# Shaping a helical minibinder for a DUF1491 protein

The site on this alphaproteobacterial DUF1491 domain-containing protein mixes aliphatic and aromatic side chains with charged and polar groups. The chemical problem is to cover the greasy surface while compensating any polar group that loses its water.

Target sequence: MSLKAKMIVDIIRWSLERQGIQVYIEHKGDSDAGAIFIKHDKGGGLYDVYHRVNDNNIGKKIQFLKTFKEENLNIFFKKQTDIDGDLWLIEVVSKGFDLHSLFLKQDL

Starting binder, 94 residues: SETRRERRRRIARRAGEIYAEMLIEVLGLSPRIARRLGRIAERGMRGSPRAIRRARRRLRREAERLGMNEAQIVVMDALFDYARLQAEEEAAAE

The predicted pose of the binder on its target:
């Protein structure tokens, strides 16, 4: 059984906002099955991007995709949203929160 | 018709299920581990506020034993609260 996409987005926003982290819904997707991208603005024009992927062993999970420069990221998401208007794009703005650590280890 | 006790157990069971799914989807835990932690949460949620506090302490100890870092533990604590609220909201909407 898998959670609805909107619920996953809500839980990420809710848990991070409780820590004082600014979270923005930059593109609203399909509430049930929309793909989810998270971009982490740490400052300095670079973004760490995470995506919910289908893992054959544990189902869908959020994991690091790639670090982008802003221009390349804007091009990437423009193409993604043109192909799939149902995706979610969440922006997390924080210098201090270790988002990599949150999603880094998933072997359990 | 459903008794008050039966309703409370059903809500707690649903909350434990939501919690396990959140642990899988957000923190990437294996389904086996996530379901075990969900049962700990369910058992606490069936009980008093004291039982809930005890379950949260057990969950934190389990997270530390599993090697979760502080970012993961912070989110795991938030997921417990969210799962509880969601199950209560689902029950209230019936």
């Amino acid at each position: 059984m898998s959670l609805k996409a909107k619920m996953i987005v809500d839980i990420i926003r809710w848990s991070l906002e409780r820590q004082g982290i600014q979270v923005y819904i930059e593109h609203k997707g399909d509430s049930d099955a929309g793909a989810i991208f998270i971009k982490h603005d740490k400052g300095g024009g670079l973004y760490d991007v995470y995506h919910r992927v289908n893992d054959n062993n544990i189902g869908k999970k959020i994991q690091f995709l790639k670090t982008f420069k802003e221009e390349n990221l804007n091009i990437f998401f423009k193409k993604q949203t043109d192909i799939d208007g149902d995706l979610w794009l969440i922006e997390v703005v924080s210098k201090g929160f270790d988002l990599h650590s949150l999603f880094l280890k998933q072997d359990l | 018709s459903e008794t008050r006790r039966e309703r409370r157990r059903r809500i707690a069971r649903r909350a434990g299920e939501i919690y396990a799914e959140m642990l899988i989807e957000v923190l990437g835990l294996s389904p086996r581990i996530a379901r075990r932690l969900g049962r700990i949460a369910e058992r606490g949620m069936r009980g008093s506020p004291r039982a809930i506090r005890r379950a949260r302490r057990r969950l934190r100890r389990e997270a530390e034993r599993l090697g979760m870092n502080e970012a993961q533990i912070v989110v795991m604590d938030a997921l417990f609260d969210y799962a509880r609220l969601q199950a209560e909201e689902e029950a209230a909407a019936e």

The structures and binding outcomes here all come from computer modelling, and none has been measured. Each step mutates the best design so far and is judged against it.

## Step 1: methionine 22 to leucine, alanine 78 to valine

This pair is predicted to be damaging. In binder helix 1, Leu22 keeps the target's Leu3 and Ile11 but loses Met7. In helix 4, Val78 trades target Ser15 for Trp14 and Arg18. Binder Glu25 also loses its hydrogen bonds to the target's N-terminus. Either mutation could be responsible, and neither is kept.

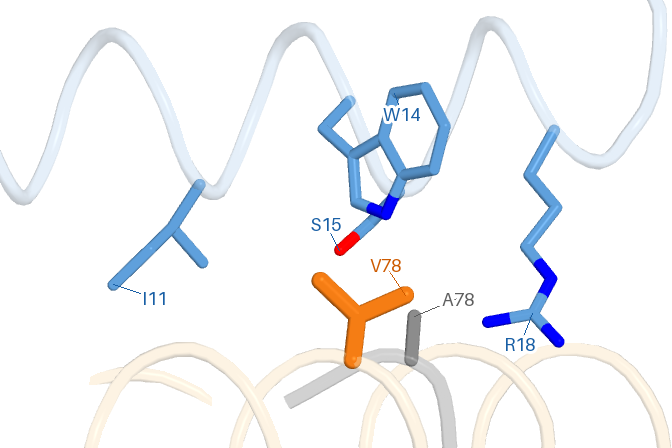
Alanine 78 to valine, with the old side chain gray, the new one orange, and target Ile11, Trp14, Ser15 and Arg18 blue. Only one of the repeated predictions is pictured each time, with dashes for its possible hydrogen bonds; some don't hold up in repeat predictions, and the text doesn't count them.

## Step 2: arginine 14 to leucine, arginine 56 to lysine

The change is predicted to be advantageous, and both mutations carry forward. Binder Arg14 only grazes target Met1, and neither new side chain makes a steady contact. Binder Gln72 gains target Gln106, but the contacts do little to explain the improvement.

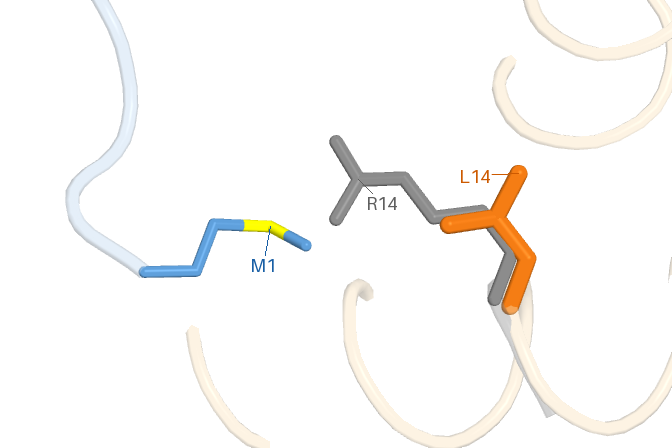
Arginine 14 to leucine, near target Met1.

## Step 3: glutamine 72 to leucine, glutamate 90 to threonine

These mutations are predicted to be severely damaging and are dropped. Gln72, in binder helix 4, hydrogen-bonds to target Gln106 and the backbone of Ser101 and Leu104; leucine keeps only the packing against Leu102. Lost polar bonds seem the likelier cause, since binder position 90 gives up just a glancing contact with target Met7.

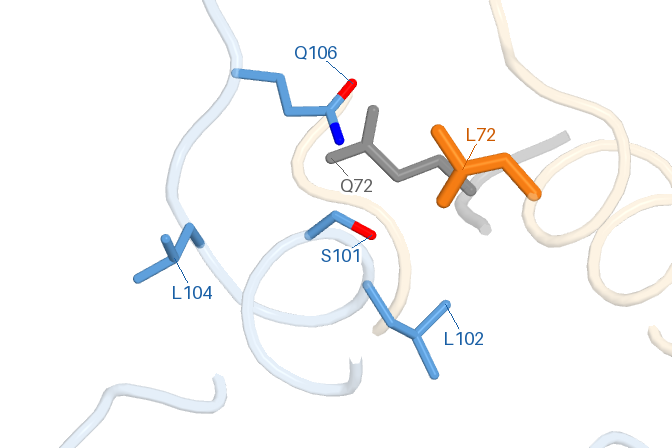
Glutamine 72 to leucine, beside target Ser101, Leu102, Leu104 and Gln106.

## Step 4: methionine 22 to isoleucine, asparagine 69 to threonine

Predicted to be advantageous, this pair becomes part of the best design so far. Binder Ile22 holds target Ile11 but releases Leu3, while Thr69, in a binder loop, preserves asparagine's hydrogen bond to the target's Ser101 backbone. Less flexible, beta-branched side chains may help, though the contacts offer no clear reason.

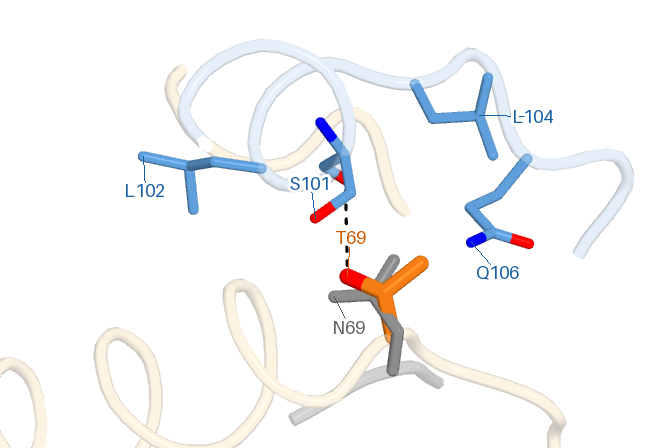
Asparagine 69 to threonine, with target Ser101, Leu102, Leu104 and Gln106.

## Step 5: glutamate 25 to serine, leucine 27 to arginine

The result is predicted to be severely damaging: the variant cannot be placed reliably on the target and is discarded. In binder helix 1, Glu25 forms a salt bridge with target Arg52 and hydrogen-bonds to the Leu3 backbone, while Leu27 rests against target Leu102. Serine is probably too short for the first job, and arginine too polar for the second.

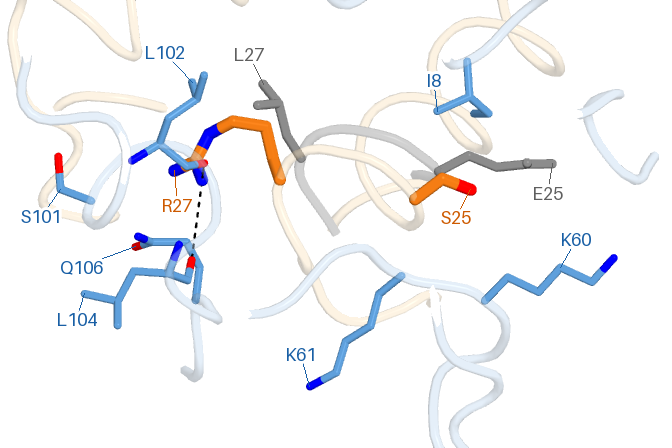
Glutamate 25 to serine and leucine 27 to arginine, with target Ile8, Lys60 and Leu102.

## Step 6: isoleucine 22 to methionine, valine 75 to histidine

This combination is predicted to be strongly damaging and is not kept. Binder position 22 touches target Ile11 either way. His75, in helix 4, stays against target Leu102 and adds a hydrogen bond to Ser15, but binder Thr69 loses target Ser101. The bulkier, polar ring may fit this seam poorly.

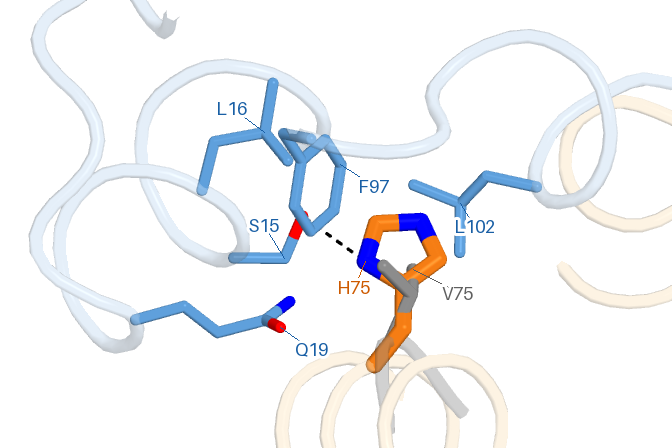
Valine 75 to histidine, among target Ser15, Leu16, Gln19, Phe97 and Leu102.

## Step 7: glutamate 25 to methionine, glutamine 86 to isoleucine

Together these are predicted to be severely damaging, so both are dropped. Binder Met25 lies against target Leu3 and Lys60 but cannot replace the carboxylate's salt bridge or backbone hydrogen bond, a plausible cost. In helix 4, Ile86 only brushes target Met7, which glutamine contacts steadily.

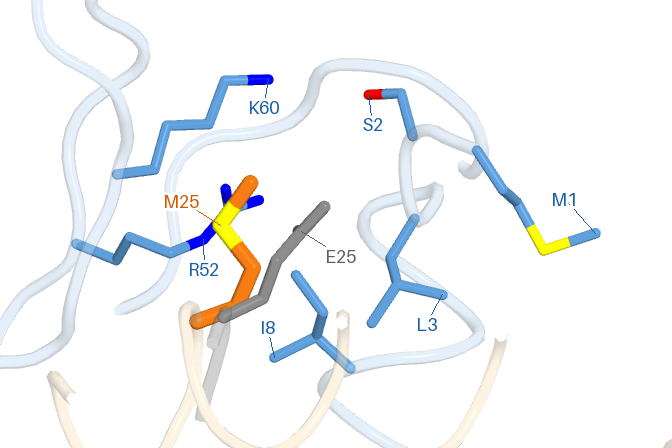
Glutamate 25 to methionine, beside target Leu3, Arg52 and Lys60.

## Step 8: glutamate 25 to glutamine, threonine 69 to isoleucine

The pair is predicted to be strongly damaging and is set aside. Binder Gln25 meets target Ile8, Lys60 and the Ile62 backbone, but leaves Leu3 and offers Arg52 a hydrogen bond without a complementary charge. Binder Ile69 touches target Ser101 but no longer hydrogen-bonds to it. Both polar losses may contribute.

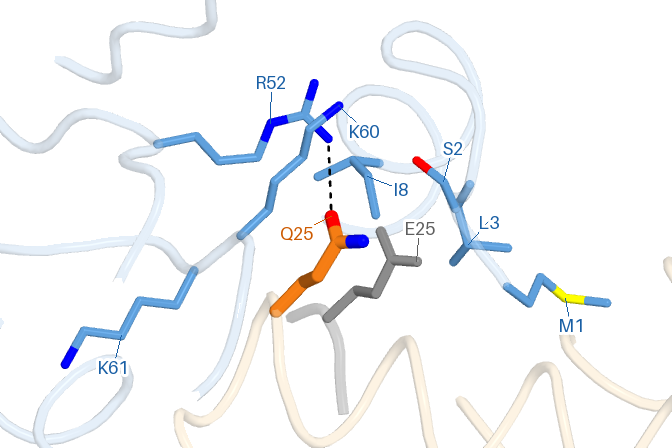
Glutamate 25 to glutamine, with target Leu3, Ile8, Arg52 and Lys60.

## Step 9: glutamate 21 to aspartate, glutamate 25 to arginine

This change is predicted to be severely damaging, yields no trustworthy complex, and is rejected. It shortens binder Glu21, which rests on target Leu3, and reverses the charge facing target Arg52. Repulsion between the arginines is a reasonable inference.

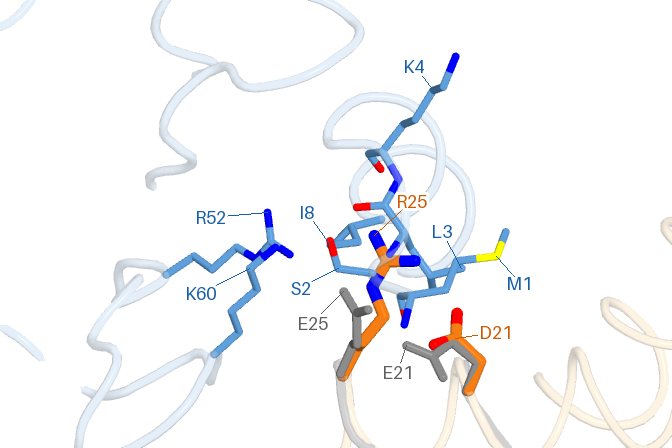
Glutamate 25 to arginine and glutamate 21 to aspartate, laid onto the earlier design's pose near target Leu3, Lys4, Arg52 and Lys60.

## Step 10: glutamate 25 to leucine, leucine 27 to isoleucine

These mutations are predicted to be damaging and go no further. Binder Leu25 finds target Ile8 but forfeits the bonds to Arg52 and Leu3. Binder Ile27 leaves target Leu102 and only skims its new neighbours. The added hydrophobic contact apparently does not repay those losses.

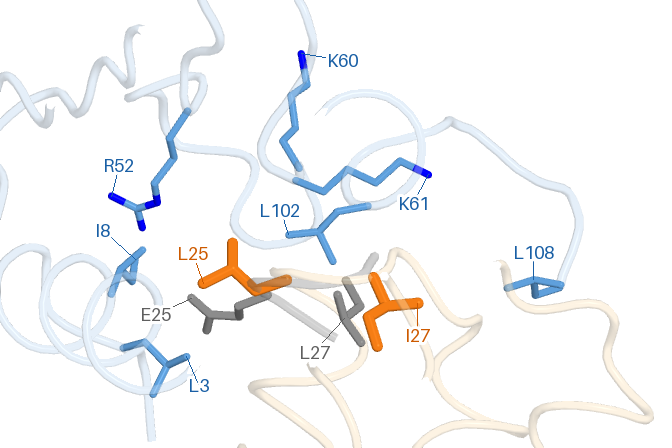
Glutamate 25 to leucine and leucine 27 to isoleucine, with target Leu3, Ile8, Arg52 and Leu102.

## Step 11: alanine 78 to valine, leucine 79 to alanine

This exchange is predicted to be advantageous, and both mutations are kept. Binder Ala78 touches target Ser15 and makes a backbone hydrogen bond to Trp14; valine gives up that bond but nestles against Ile11, Trp14 and Ser15. Binder position 79 makes only marginal contact before and after.

The same valine appears in the damaging pair of step 1, so context seems to matter. Trimming its neighbour may give it room, although position 22 and other binder residues also differ.

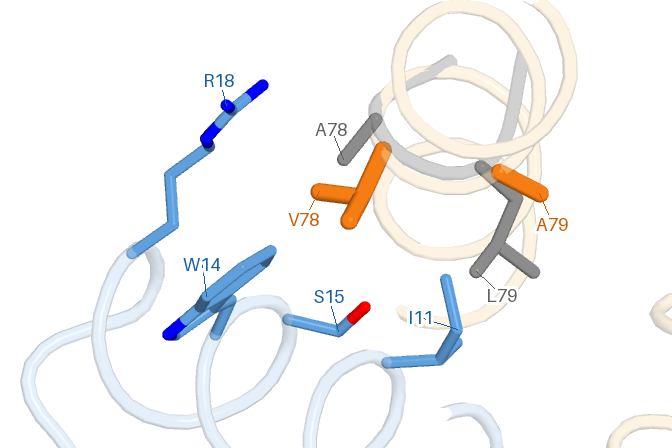
Alanine 78 to valine and leucine 79 to alanine, with the old binder laid onto the new pose beside target Ile11, Trp14, Ser15 and Arg18.

## Step 12: glutamine 72 to histidine, valine 75 to phenylalanine

The pair is predicted to be tolerated, with no real gain, and is not adopted. Binder His72 preserves the hydrogen bond to the target's Ser101 backbone and adds others to Gln106 and the Leu102 backbone, suggesting that another polar residue can serve. Binder Phe75 firms up valine's faint contacts with target Ile11 and Ser15.

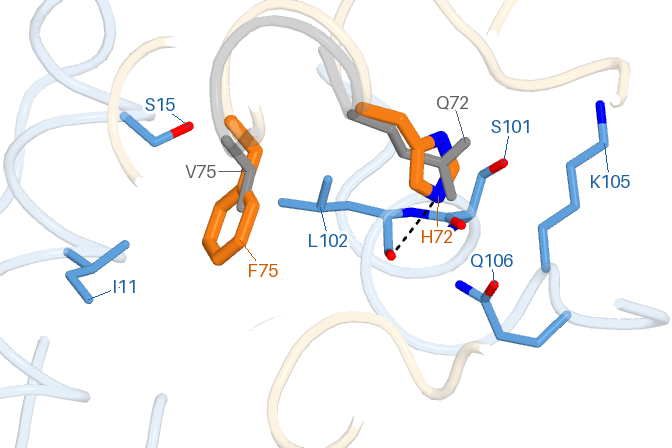
Glutamine 72 to histidine and valine 75 to phenylalanine, with target Ile11, Ser15, Ser101, Leu102 and Gln106.

## Step 13: glutamate 25 to glutamine, valine 26 to methionine

Predicted to be damaging, these mutations are left behind. Binder Gln25 again reduces the salt bridge with target Arg52 to a hydrogen bond, and loses Ile8, Lys60 and Ile62. Binder Met26 keeps target Ile8 and swaps Phe103 for Ile11 and Ile12. The missing charge, shared with step 8, is the natural suspect.

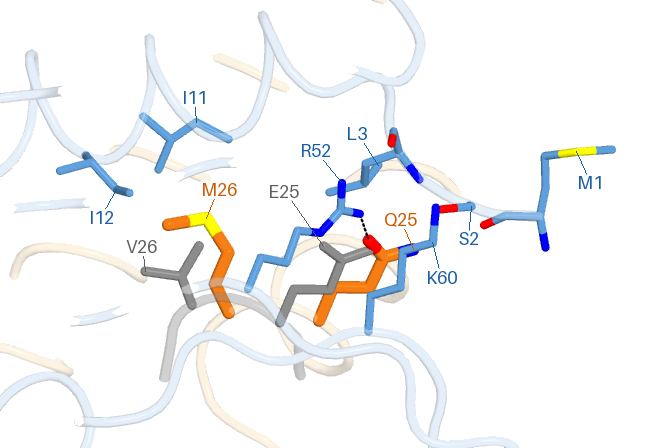
Glutamate 25 to glutamine and valine 26 to methionine, near target Leu3, Ile11, Ile12 and Arg52.

## Step 14: leucine 66 to tyrosine, valine 75 to isoleucine

This combination is predicted to be damaging and is dropped. Tyr66, in binder helix 3, contacts target Leu108 just as leucine does, and binder Ile75 settles against target Leu102, which valine only grazes. The contacts do not explain the decline.

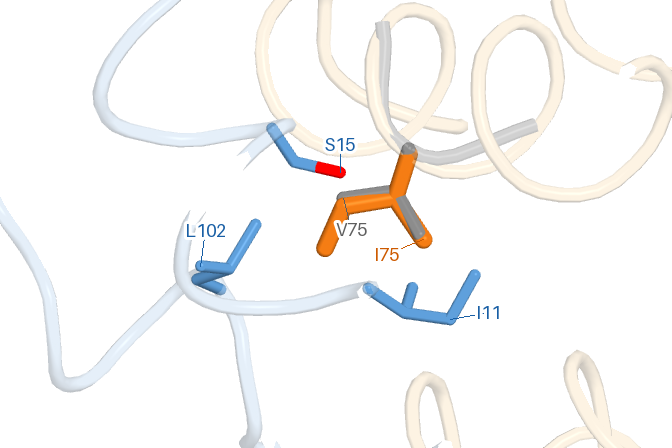
Valine 75 to isoleucine, with target Ile11, Ser15 and Leu102.

## Step 15: isoleucine 33 to threonine, glutamine 72 to arginine

The change is predicted to be tolerated but neutral, so the best design so far stands. Thr33, in binder helix 2, loses isoleucine's contact with target Leu108. Binder Arg72 shifts the hydrogen bonding from the target's Ser101 backbone to that of Leu102 and Lys105, consistent with this position needing a donor.

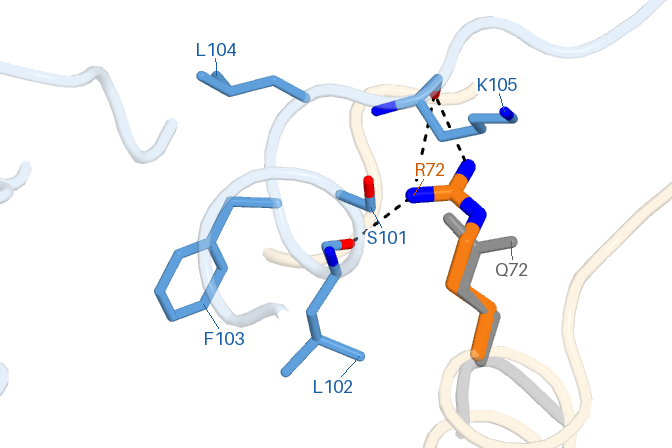
Glutamine 72 to arginine, along target Ser101 to Lys105.

## Step 16: leucine 37 to isoleucine, glutamine 86 to glutamate

These mutations are predicted to be tolerated, without benefit, and are not retained. Binder position 37 has no steady target contact either way. Binder Glu86 keeps target Met7 and adds a salt bridge to Lys4, perhaps offset by binder Tyr82 losing its hydrogen bond to target Asp10.

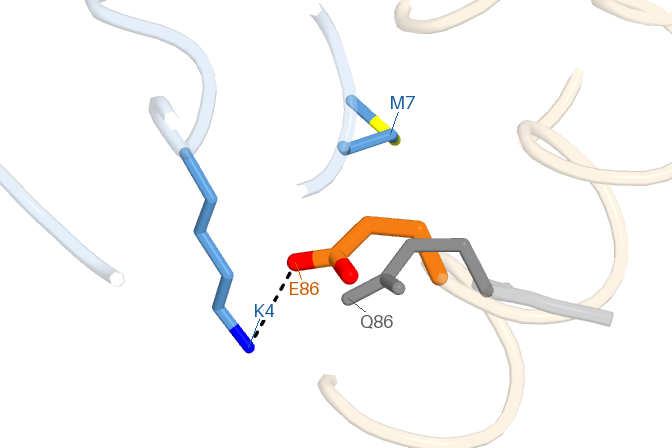
Glutamine 86 to glutamate, beside target Lys4 and Met7.

## Step 17: isoleucine 22 to phenylalanine, valine 78 to alanine

The pair is predicted to be damaging and is discarded. Despite its size, binder Phe22 keeps only target Ile11, losing Leu3 and Met7. Binder Ala78 touches target Ser15 and Arg18 but no longer reaches Ile11 or Trp14. Thinner hydrophobic packing at either position could account for this.

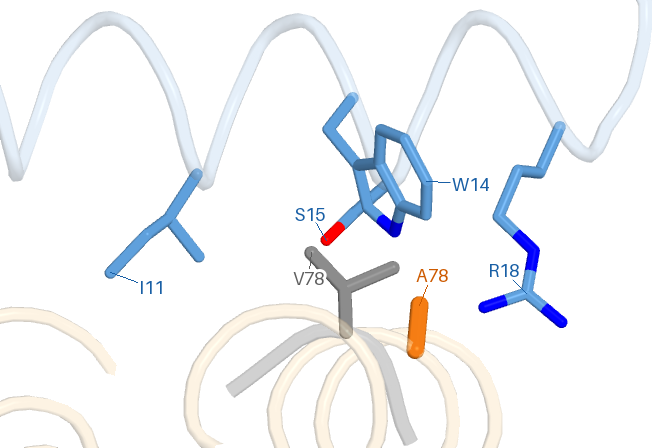
Valine 78 to alanine, with target Ile11, Trp14, Ser15 and Arg18.

## Step 18: glutamate 21 to lysine, methionine 68 to isoleucine

Predicted to be tolerated, this change makes little difference and is not carried forward. Binder Lys21 stays on target Leu3 and adds a hydrogen bond to the Met1 backbone, while Ile68, in a binder loop, sits more firmly on target Leu108 than methionine does. A negative charge seems dispensable at position 21.

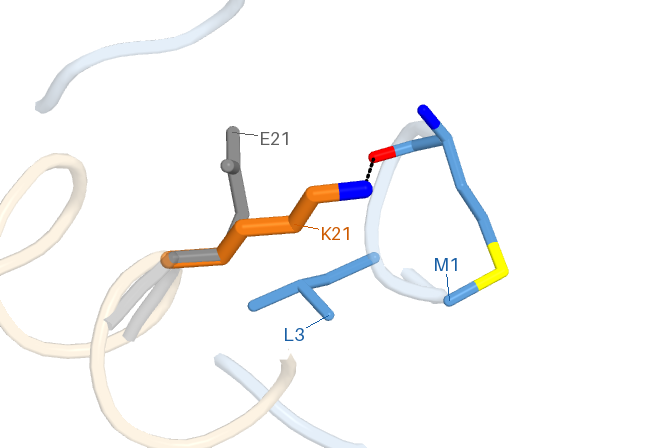
Glutamate 21 to lysine, near target Met1 and Leu3.

## The resulting design and what the target wants

The best design overall comes from step 11 and is predicted to bind far better than the start. It carries Leu14, Ile22, Lys56, Thr69, Val78 and Ala79.

Final sequence: SETRRERRRRIARLAGEIYAEILIEVLGLSPRIARRLGRIAERGMRGSPRAIRRAKRRLRREAERLGMTEAQIVVMDVAFDYARLQAEEEAAAE

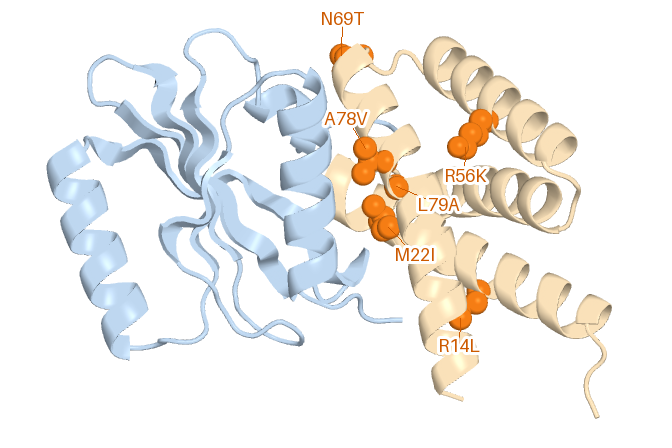
The final complex, with the target pale blue, the binder pale orange, and side chains that differ from the start as orange spheres.

The predictions favor an interface carried by binder helices 1 and 4. On helix 1, they favor glutamate at position 25, opposite target Arg52. Every replacement tried fares worse, although each comes with a second mutation. Beside it, binder Ile22 and Val26 supply compact hydrophobic cover for target Leu3, Met7, Ile8, Ile11 and Phe103.

On helix 4, they favor valine at 78, with alanine at 79, fitting the valine against target Ile11 and Trp14. Binder Tyr82 extends that patch and hydrogen-bonds to target Asp10. Binder position 72 appears to need a donor for the target backbone around Ser101, whether glutamine, histidine or arginine. At the edge, binder Leu29, Ile33 and Leu66 gather around target Leu108.

The predictions argue against removing or reversing the charge at binder position 25 and, more tentatively, against purely hydrophobic side chains at 69 or 72, arginine at 27 and histidine at 75. Extra bulk or extra contacts alone bring no dependable gain in predicted binding.